The target is a GOLD domain-containing protein from Araneoidea.

Target sequence: MKKSERKLYLSPGVKRLSVTRFAKAELTFDVKIPNSYLEWEFETKSKDIGFGVYFKAHSVNKPKAIEIVPKQRIDTCFEPEAGVYRCEKPGTYILLFDNSYSWFYPKEIFYKTKINLPGEDGSEAIEPLA

Starting nanobody, numbered sequentially along the chain: QVQLVESGGGSVQAGGSLRLSCAASGKTLSNYVVGWFRQAPGKEREGVAALIIILGTPYYADSVKGRFTVSLDNAKNTVYLQMNSLKPEDTALYYCAAVLSRGDDDVEDEQFVYWGQGTQVTVSA

Here is the predicted structure of the unmutated complex.
């Protein structure tokens, strides 16, 4: 599998995120309509990044984050990582990019995200809240 | 083999200072990267600072940059972590660890092979 076969960074609407050494970055999405679909696609410029997806319900008091996609280091320098999740409950959904294990170098992430309402094919990307 | 022993932990009020020591025995640290990790209860262990010994080059996490300083006393084969302007969120068990240097290549958490037992730092509000 070669990086040249799929070039996310050339896609219209792609965003860029730099995650410095010893650090994590989060993209947050406020999902209001049950059974919306959260879609993501990302790639690293080089090397790998820790990636996970979390959920916090709009419950009464400081909800704990629920792990919905377990954090794993993912090497996307040759192939983008893509996923979709059906957001059954309204709340805050979080994409976590974890570079805390790297001591000297940042990671550059190119990404696209999208929320599709139930019964739609998803025609519009949304911006993360953070 | 390298053996590492941390010391210098304790309790301090916010705004205070502590100096941690990482004394090494077995081999000199000259060809090593020495890293400081910390782990708070219920949280993942995280890297805080590092020193590439042969280059004298320090690295810091953004959360401690400007407040923490690493240094080496070559005669004592000891690395220090000077922690100034301490905050309650700095409360953690602090570990030093070492791995052979590979020039300017990146170093990752899982590559550290020698570990101390840790020293507790508690910062009260």
């Amino acid at each position: 599998m070669k990086k040249s076969e799929r070039k996310l960074y050339l896609s219209p609407g792609v965003k860029r995120l730099s995650v410095t050494r010893f650090a994590k970055a989060e993209l947050t999405f406020d999902v209001k309509i049950p059974n919306s679909y959260l879609e993501w696609e990302f790639e690293t410029k080089s090397k790998d990044i820790g990636f996970g997806v979390y959920f916090k319900a709009h419950s009464v008091n400081k909800p704990k984050a629920i792990e919905i996609v377990p954090k794993q280091r993912i090497d996307t320098c040759f192939e983008p990582e893509a996923g979709v999740y059906r957001c059954e409950k309204p709340g805050t959904y979080i994409l976590l990019f974890d570079n805390s294990y790297s001591w000297f170098y940042p990671k550059e992430i190119f990404y696209k995200t999208k929320i599709n309402l139930p019964g739609e094919d998803g025609s519009e990307a949304i911006e993360p809240l953070a | 083999q390298v053996q590492l022993v941390e010391s210098g932990g304790g309790s301090v009020q916010a705004g205070g200072s502590l100096r941690l020591s990482c004394a090494a025995s077995g081999k000199t640290l000259s060809n090593y990267v020495v890293g400081w990790f910390r782990q708070a209860p219920g949280k993942e262990r995280e890297g805080v600072a590092a020193l590439i010994i042969i280059l004298g080059t320090p690295y810091y996490a953004d959360s401690v940059k400007g407040r923490f300083t690493v240094s080496l006393d070559n005669a004592k084969n000891t690395v220090y972590l000077q922690m100034n302007s301490l905050k309650p969120e700095d409360t953690a068990l602090y570990y030093c660890a070492a791995v052979l240097s590979r020039g300017d290549d990146d170093v990752e958490d899982e590559q550290f092979v020698y570990w101390g037992q840790g020293t507790q730092v508690t910062v009260s509000a």

Every structure and binding effect here is computed rather than measured.

Q: What does D106S do? The binder's D106, in CDR3, hydrogen-bonds to target S102 and the backbone of W103 and F104, and rests against F104 and Y105.

A: Predicted affinity is far lower, and no reliable binding mode emerges. Serine probably lacks the reach and charge to hold this target loop. The starting design remains the template.

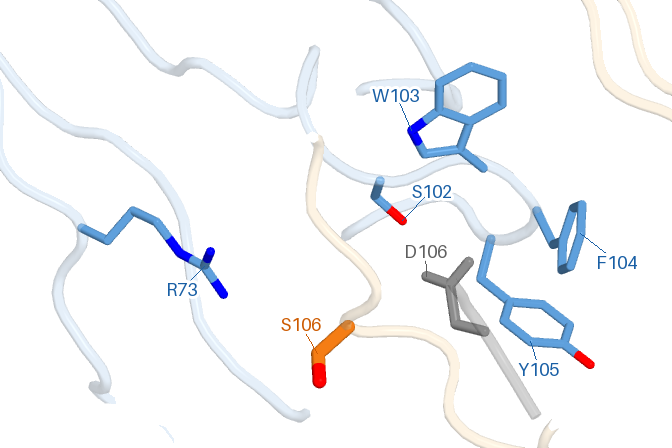
D106S beside target S102 to Y105, with the old side chain gray, the new one orange and target residues blue. Each close-up shows one of several predicted models, with close polar atoms joined by dashes; some don't hold up in repeat predictions, and the text doesn't count them.

Q: How about D104E, at a CDR3 residue whose backbone hydrogen-bonds to target Y105?

A: The modelled interface improves, and this mutant becomes the template. Glutamate keeps the same backbone bond and negative charge, so the contacts don't explain the gain.

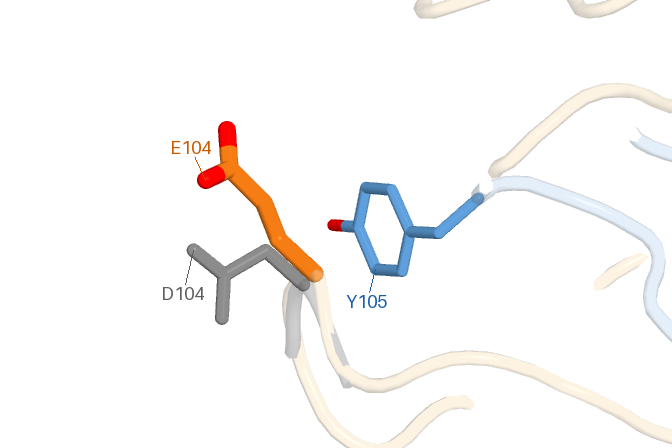
D104E next to target Y105.

Q: What happens with A50F+Y59M+D109V? In CDR2, A50 touches target W103, and Y59 lies against target R21 and F104. In CDR3, D109 pairs backbones with target Y101, leans on it and hydrogen-bonds to W103.

A: This is a much poorer predicted binder, with no dependable placement on the target. Phenylalanine may crowd target W103 where alanine fits, but any of the swaps could be responsible.

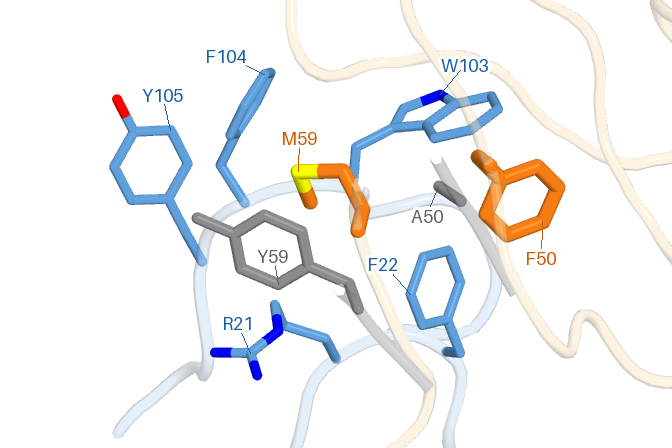
Y59M and A50F near target R21, W103 and F104.

Q: What about V107L? The binder's V107 makes a backbone-to-backbone hydrogen bond with target W103 and sits against F104.

A: The swap is predicted to be strongly deleterious, leaving the complex uncertain. Both residues are hydrophobic, so shape is the likely issue: valine is shorter and favors the extended backbone that such pairing often uses.

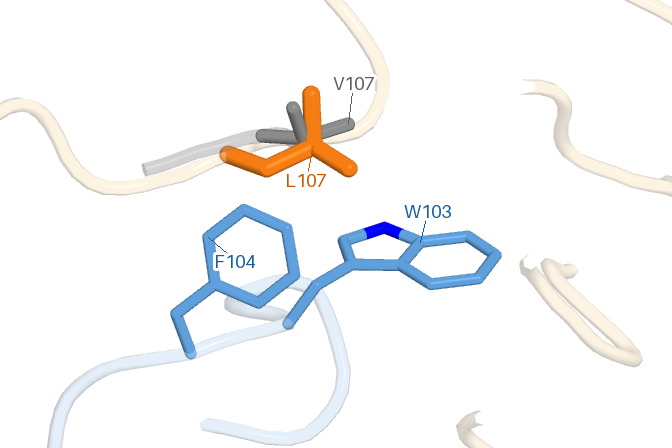
V107L beside target W103 and F104.

Q: How does Y59F+R102E+D109S fare? The binder's Y59 touches target R21 and F104, its R102 in CDR3 has no lasting contact, and its D109 bonds to target Y101 and W103.

A: Predicted affinity is higher, and all three swaps join the template. F59 keeps the same partners, and E102 still has none. S109 retains both hydrogen bonds but loses the packing against target Y101. No new contact explains the gain, and no single swap can take credit.

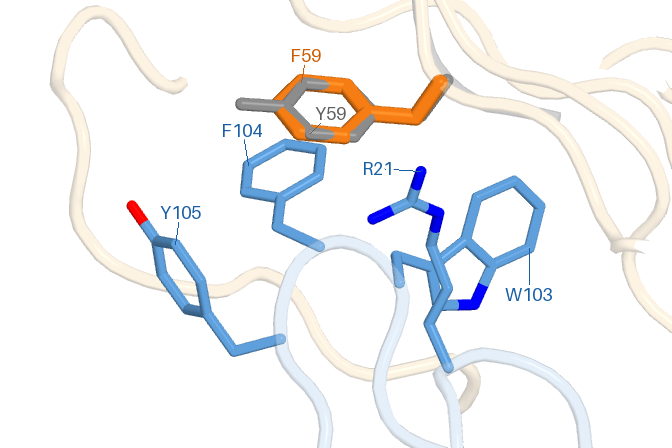
Y59F near target R21 and F104.

Q: What comes of F59Y+D106E+E108D? The binder's F59 meets target R21 and F104, and its D106 grips the backbone of target W103 and F104. Its E108 forms a salt bridge with target R73 and touches Y101.

A: The modelled interface deteriorates sharply, and no convincing arrangement remains. Both acids keep their charge but change length, which may misplace their carboxylates, though the three effects can't be separated.

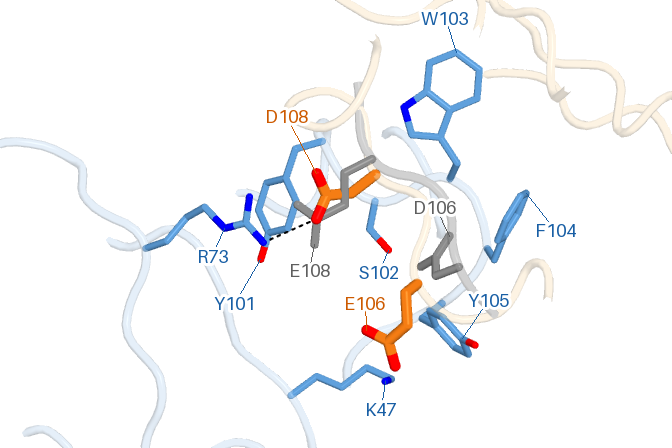
D106E and E108D with target R73 and Y101 to Y105.

Q: What is the effect of G35L, where a CDR1 glycine only grazes target W103?

A: The mutant is a far poorer predicted binder and can't be placed with confidence. The space beside glycine is probably room the target's tryptophan needs, although leucine could also disturb the nanobody's own packing.

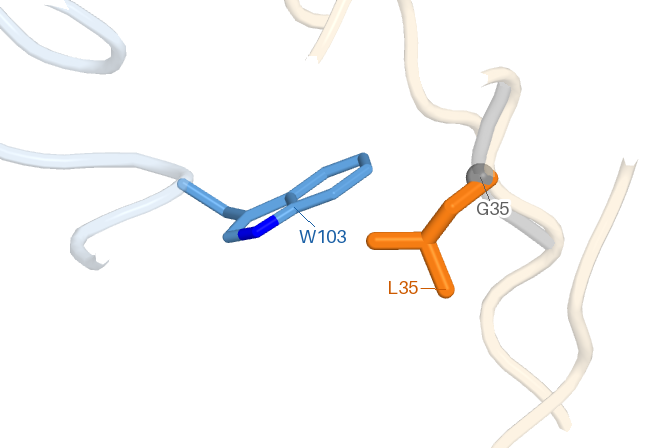
G35L beside target W103.

Q: And G35R+F59L+F112Y? The binder's G35 brushes target W103, its F112 in CDR3 presses on that same tryptophan, and its F59 contacts target R21 and F104.

A: Predicted affinity is much lower, with no trustworthy structure for the complex. Bulk at position 35 is a plausible cause, given G35L, but losing the ring at 59 or adding a hydroxyl at 112 may contribute.

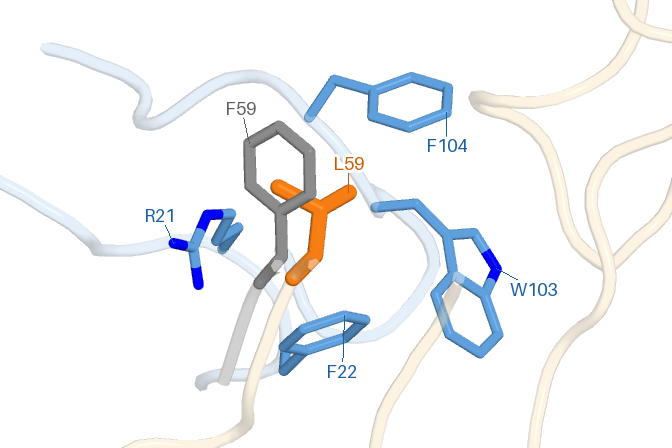
F59L among target R21, F22, W103 and F104.

Q: What does D106T do? In the template, this aspartate nestles against target S102, F104 and Y105 and bonds to the backbone of W103 and F104.

A: It is predicted to be highly deleterious, and the binding mode is unresolved. As with serine, a hydroxyl seems unable to replace a carboxylate, whose two oxygens can accept bonds from neighboring backbone amides.

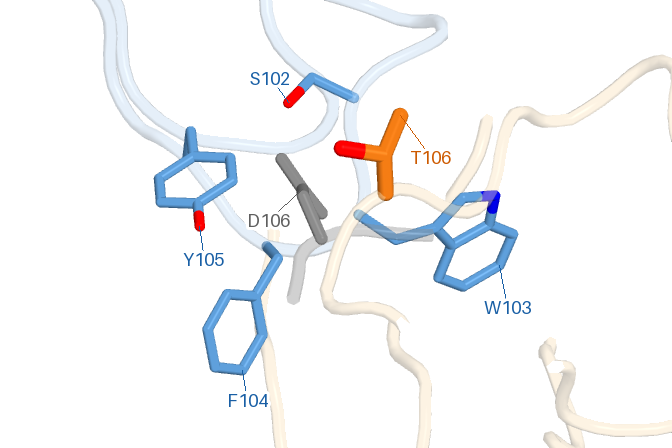
D106T beside target S102 to Y105.

Q: What if F59Y is made alone, restoring the hydroxyl on the ring that meets target R21 and F104?

A: The swap is predicted to be neutral, and the template keeps F59. Tyrosine touches the same residues, suggesting that the earlier triple's gain owes more to R102E, D109S or both.

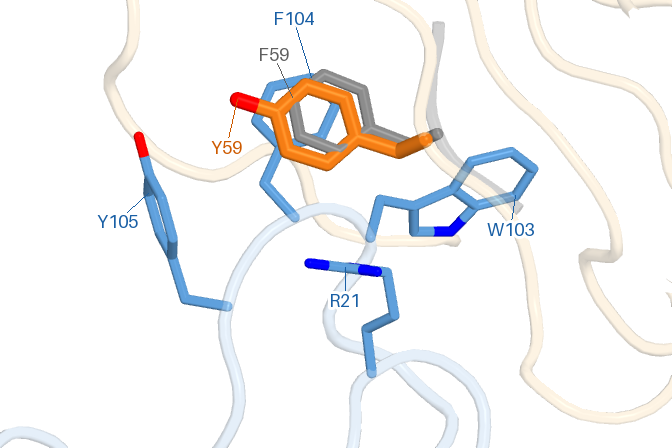
F59Y near target R21, F104 and Y105.

Q: How does E104S fare, at a binder residue that bonds to target Y105 through its backbone?

A: Predicted affinity is far lower, and the nanobody finds no well-defined position. Serine has the same backbone, so that contact doesn't explain the loss. Since aspartate and glutamate both support a modelled complex, negative charge may matter here.

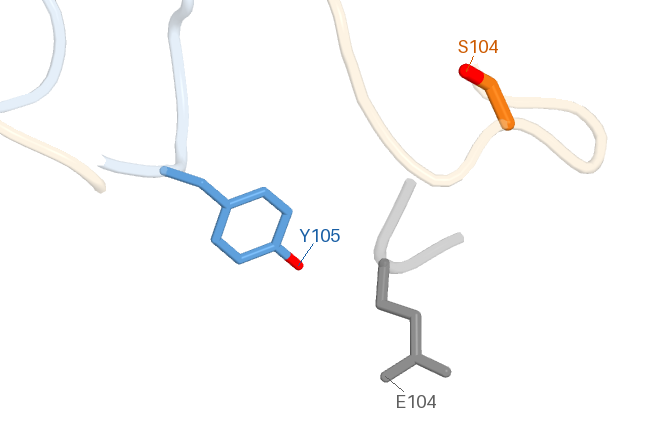
E104S next to target Y105.

Q: What about F59Y+D105E+S109D? The binder's F59 lies on target R21 and F104, its D105 in CDR3 skims target F104 and Y105, and its S109 bonds to target Y101 and W103.

A: This mutant is a much poorer predicted binder. The swapped residues keep their contacts, and D109 adds packing on target Y101. Elsewhere, framework E44 loses its salt bridge to target K24, and binder D106 trades packing on target S102 for a hydrogen bond. The lost bridge may contribute, but these shifts don't clearly explain so large a drop.

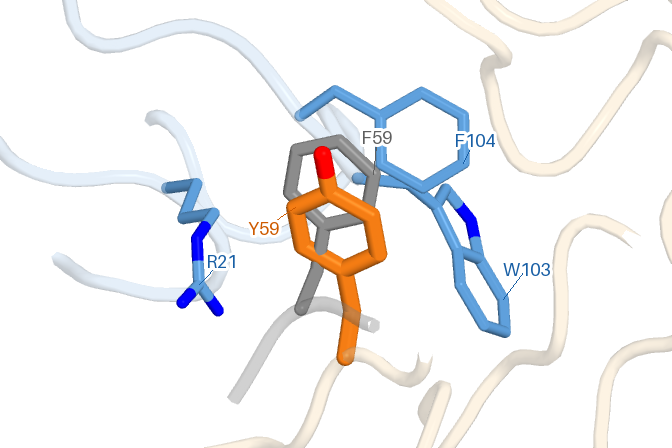
F59Y with target R21, W103 and F104.

Q: What happens with S101H, at a CDR3 serine that has no persistent contact with the target?

A: The swap is predicted to be beneficial and enters the template. Histidine settles against target F104, and binder V107 gains packing on target W103. The new ring probably helps enclose these two aromatic side chains.

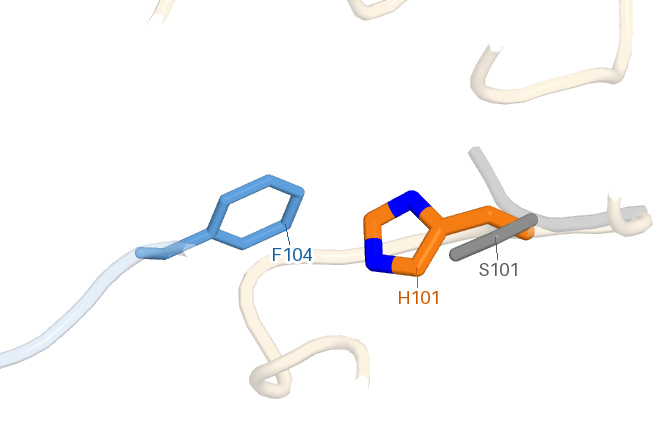
S101H beside target F104.

Q: How about S109I? In this template, S109 pairs backbones with target Y101, rests on it and hydrogen-bonds to W103.

A: The modelled interface deteriorates badly, leaving no credible binding mode. Isoleucine is bulkier, and its side chain can't hydrogen-bond. Together with the earlier valine-containing mutant, this suggests that the position suits a small polar residue.

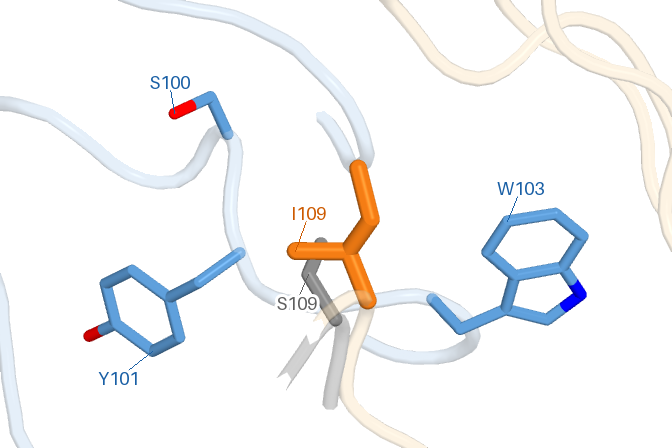
S109I near target S100, Y101 and W103.

Q: What does Y32F change, at a CDR1 tyrosine with no regular partner on the target?

A: Predicted affinity is about the same, so Y32 stays. Phenylalanine makes no lasting contact either, and the hydroxyl appears dispensable.

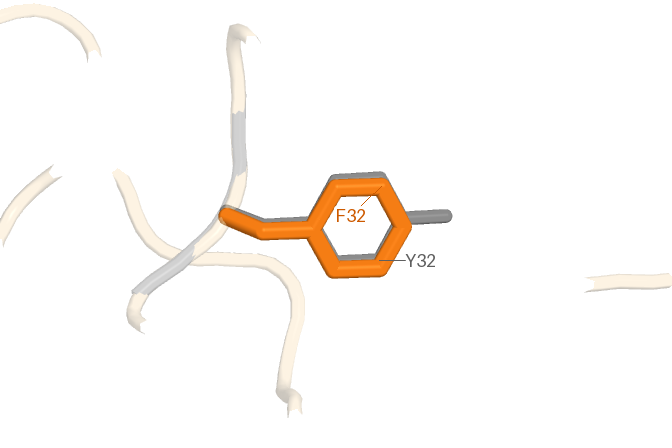
Y32F, with no target residue close enough to draw.

Q: And D105E alone, where the binder's aspartate lightly touches target F104 and Y105?

A: The modelled interface is essentially unchanged, and D105 stays. Glutamate makes the same glancing contacts. With F59Y also neutral alone, suspicion for the F59Y+D105E+S109D result falls on S109D or the combination, although the template has since changed.

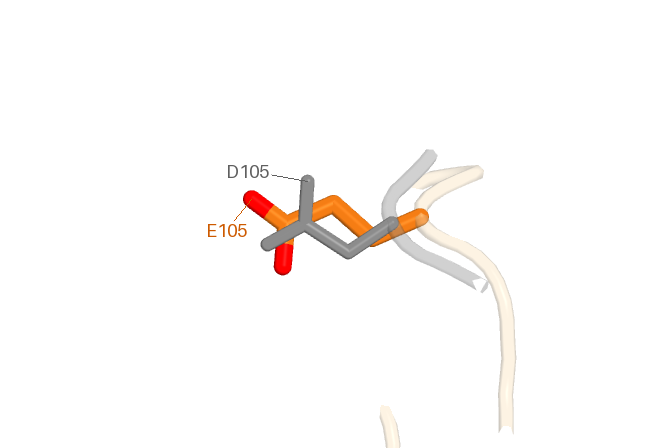
D105E, with no target residue near enough to show.

The best design carries Y59F+S101H+R102E+D104E+D109S and is a far better predicted binder than the starting nanobody.

Its sequence: QVQLVESGGGSVQAGGSLRLSCAASGKTLSNYVVGWFRQAPGKEREGVAALIIILGTPFYADSVKGRFTVSLDNAKNTVYLQMNSLKPEDTALYYCAAVLHEGEDDVESEQFVYWGQGTQVTVSA

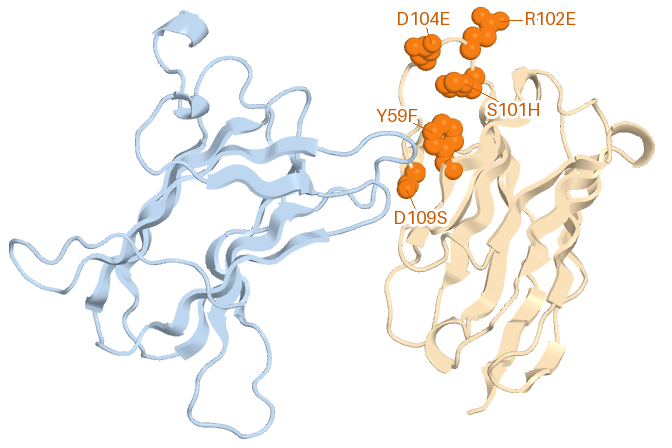
The final complex, with the target pale blue, the binder pale orange and side chains that differ from the start as orange spheres.

The predictions favor a binder that wraps the target loop from Y101 to Y105. CDR3 supplies the hydrogen bonds, and does best with aspartate at 106, valine at 107 and a small polar residue, probably serine, at 109. At binder position 104, glutamate is preferred to aspartate and strongly preferred to serine.

Around target F104, the predictions favor histidine at binder position 101 and either phenylalanine or tyrosine at 59, alongside V33 and I52. The binder's F37, A50 and F112 surround target W103. Salt bridges join binder E108 and E110 to target R73, and binder E44 to target K24, though none is tested alone.

The changes to avoid, by these predictions, are added bulk near target W103 (at binder position 35 and possibly 50), branched hydrophobic residues at 109, and even modest swaps at 106 or 107. Conservative swaps at the peripheral positions 32 and 105 are expected to make little difference.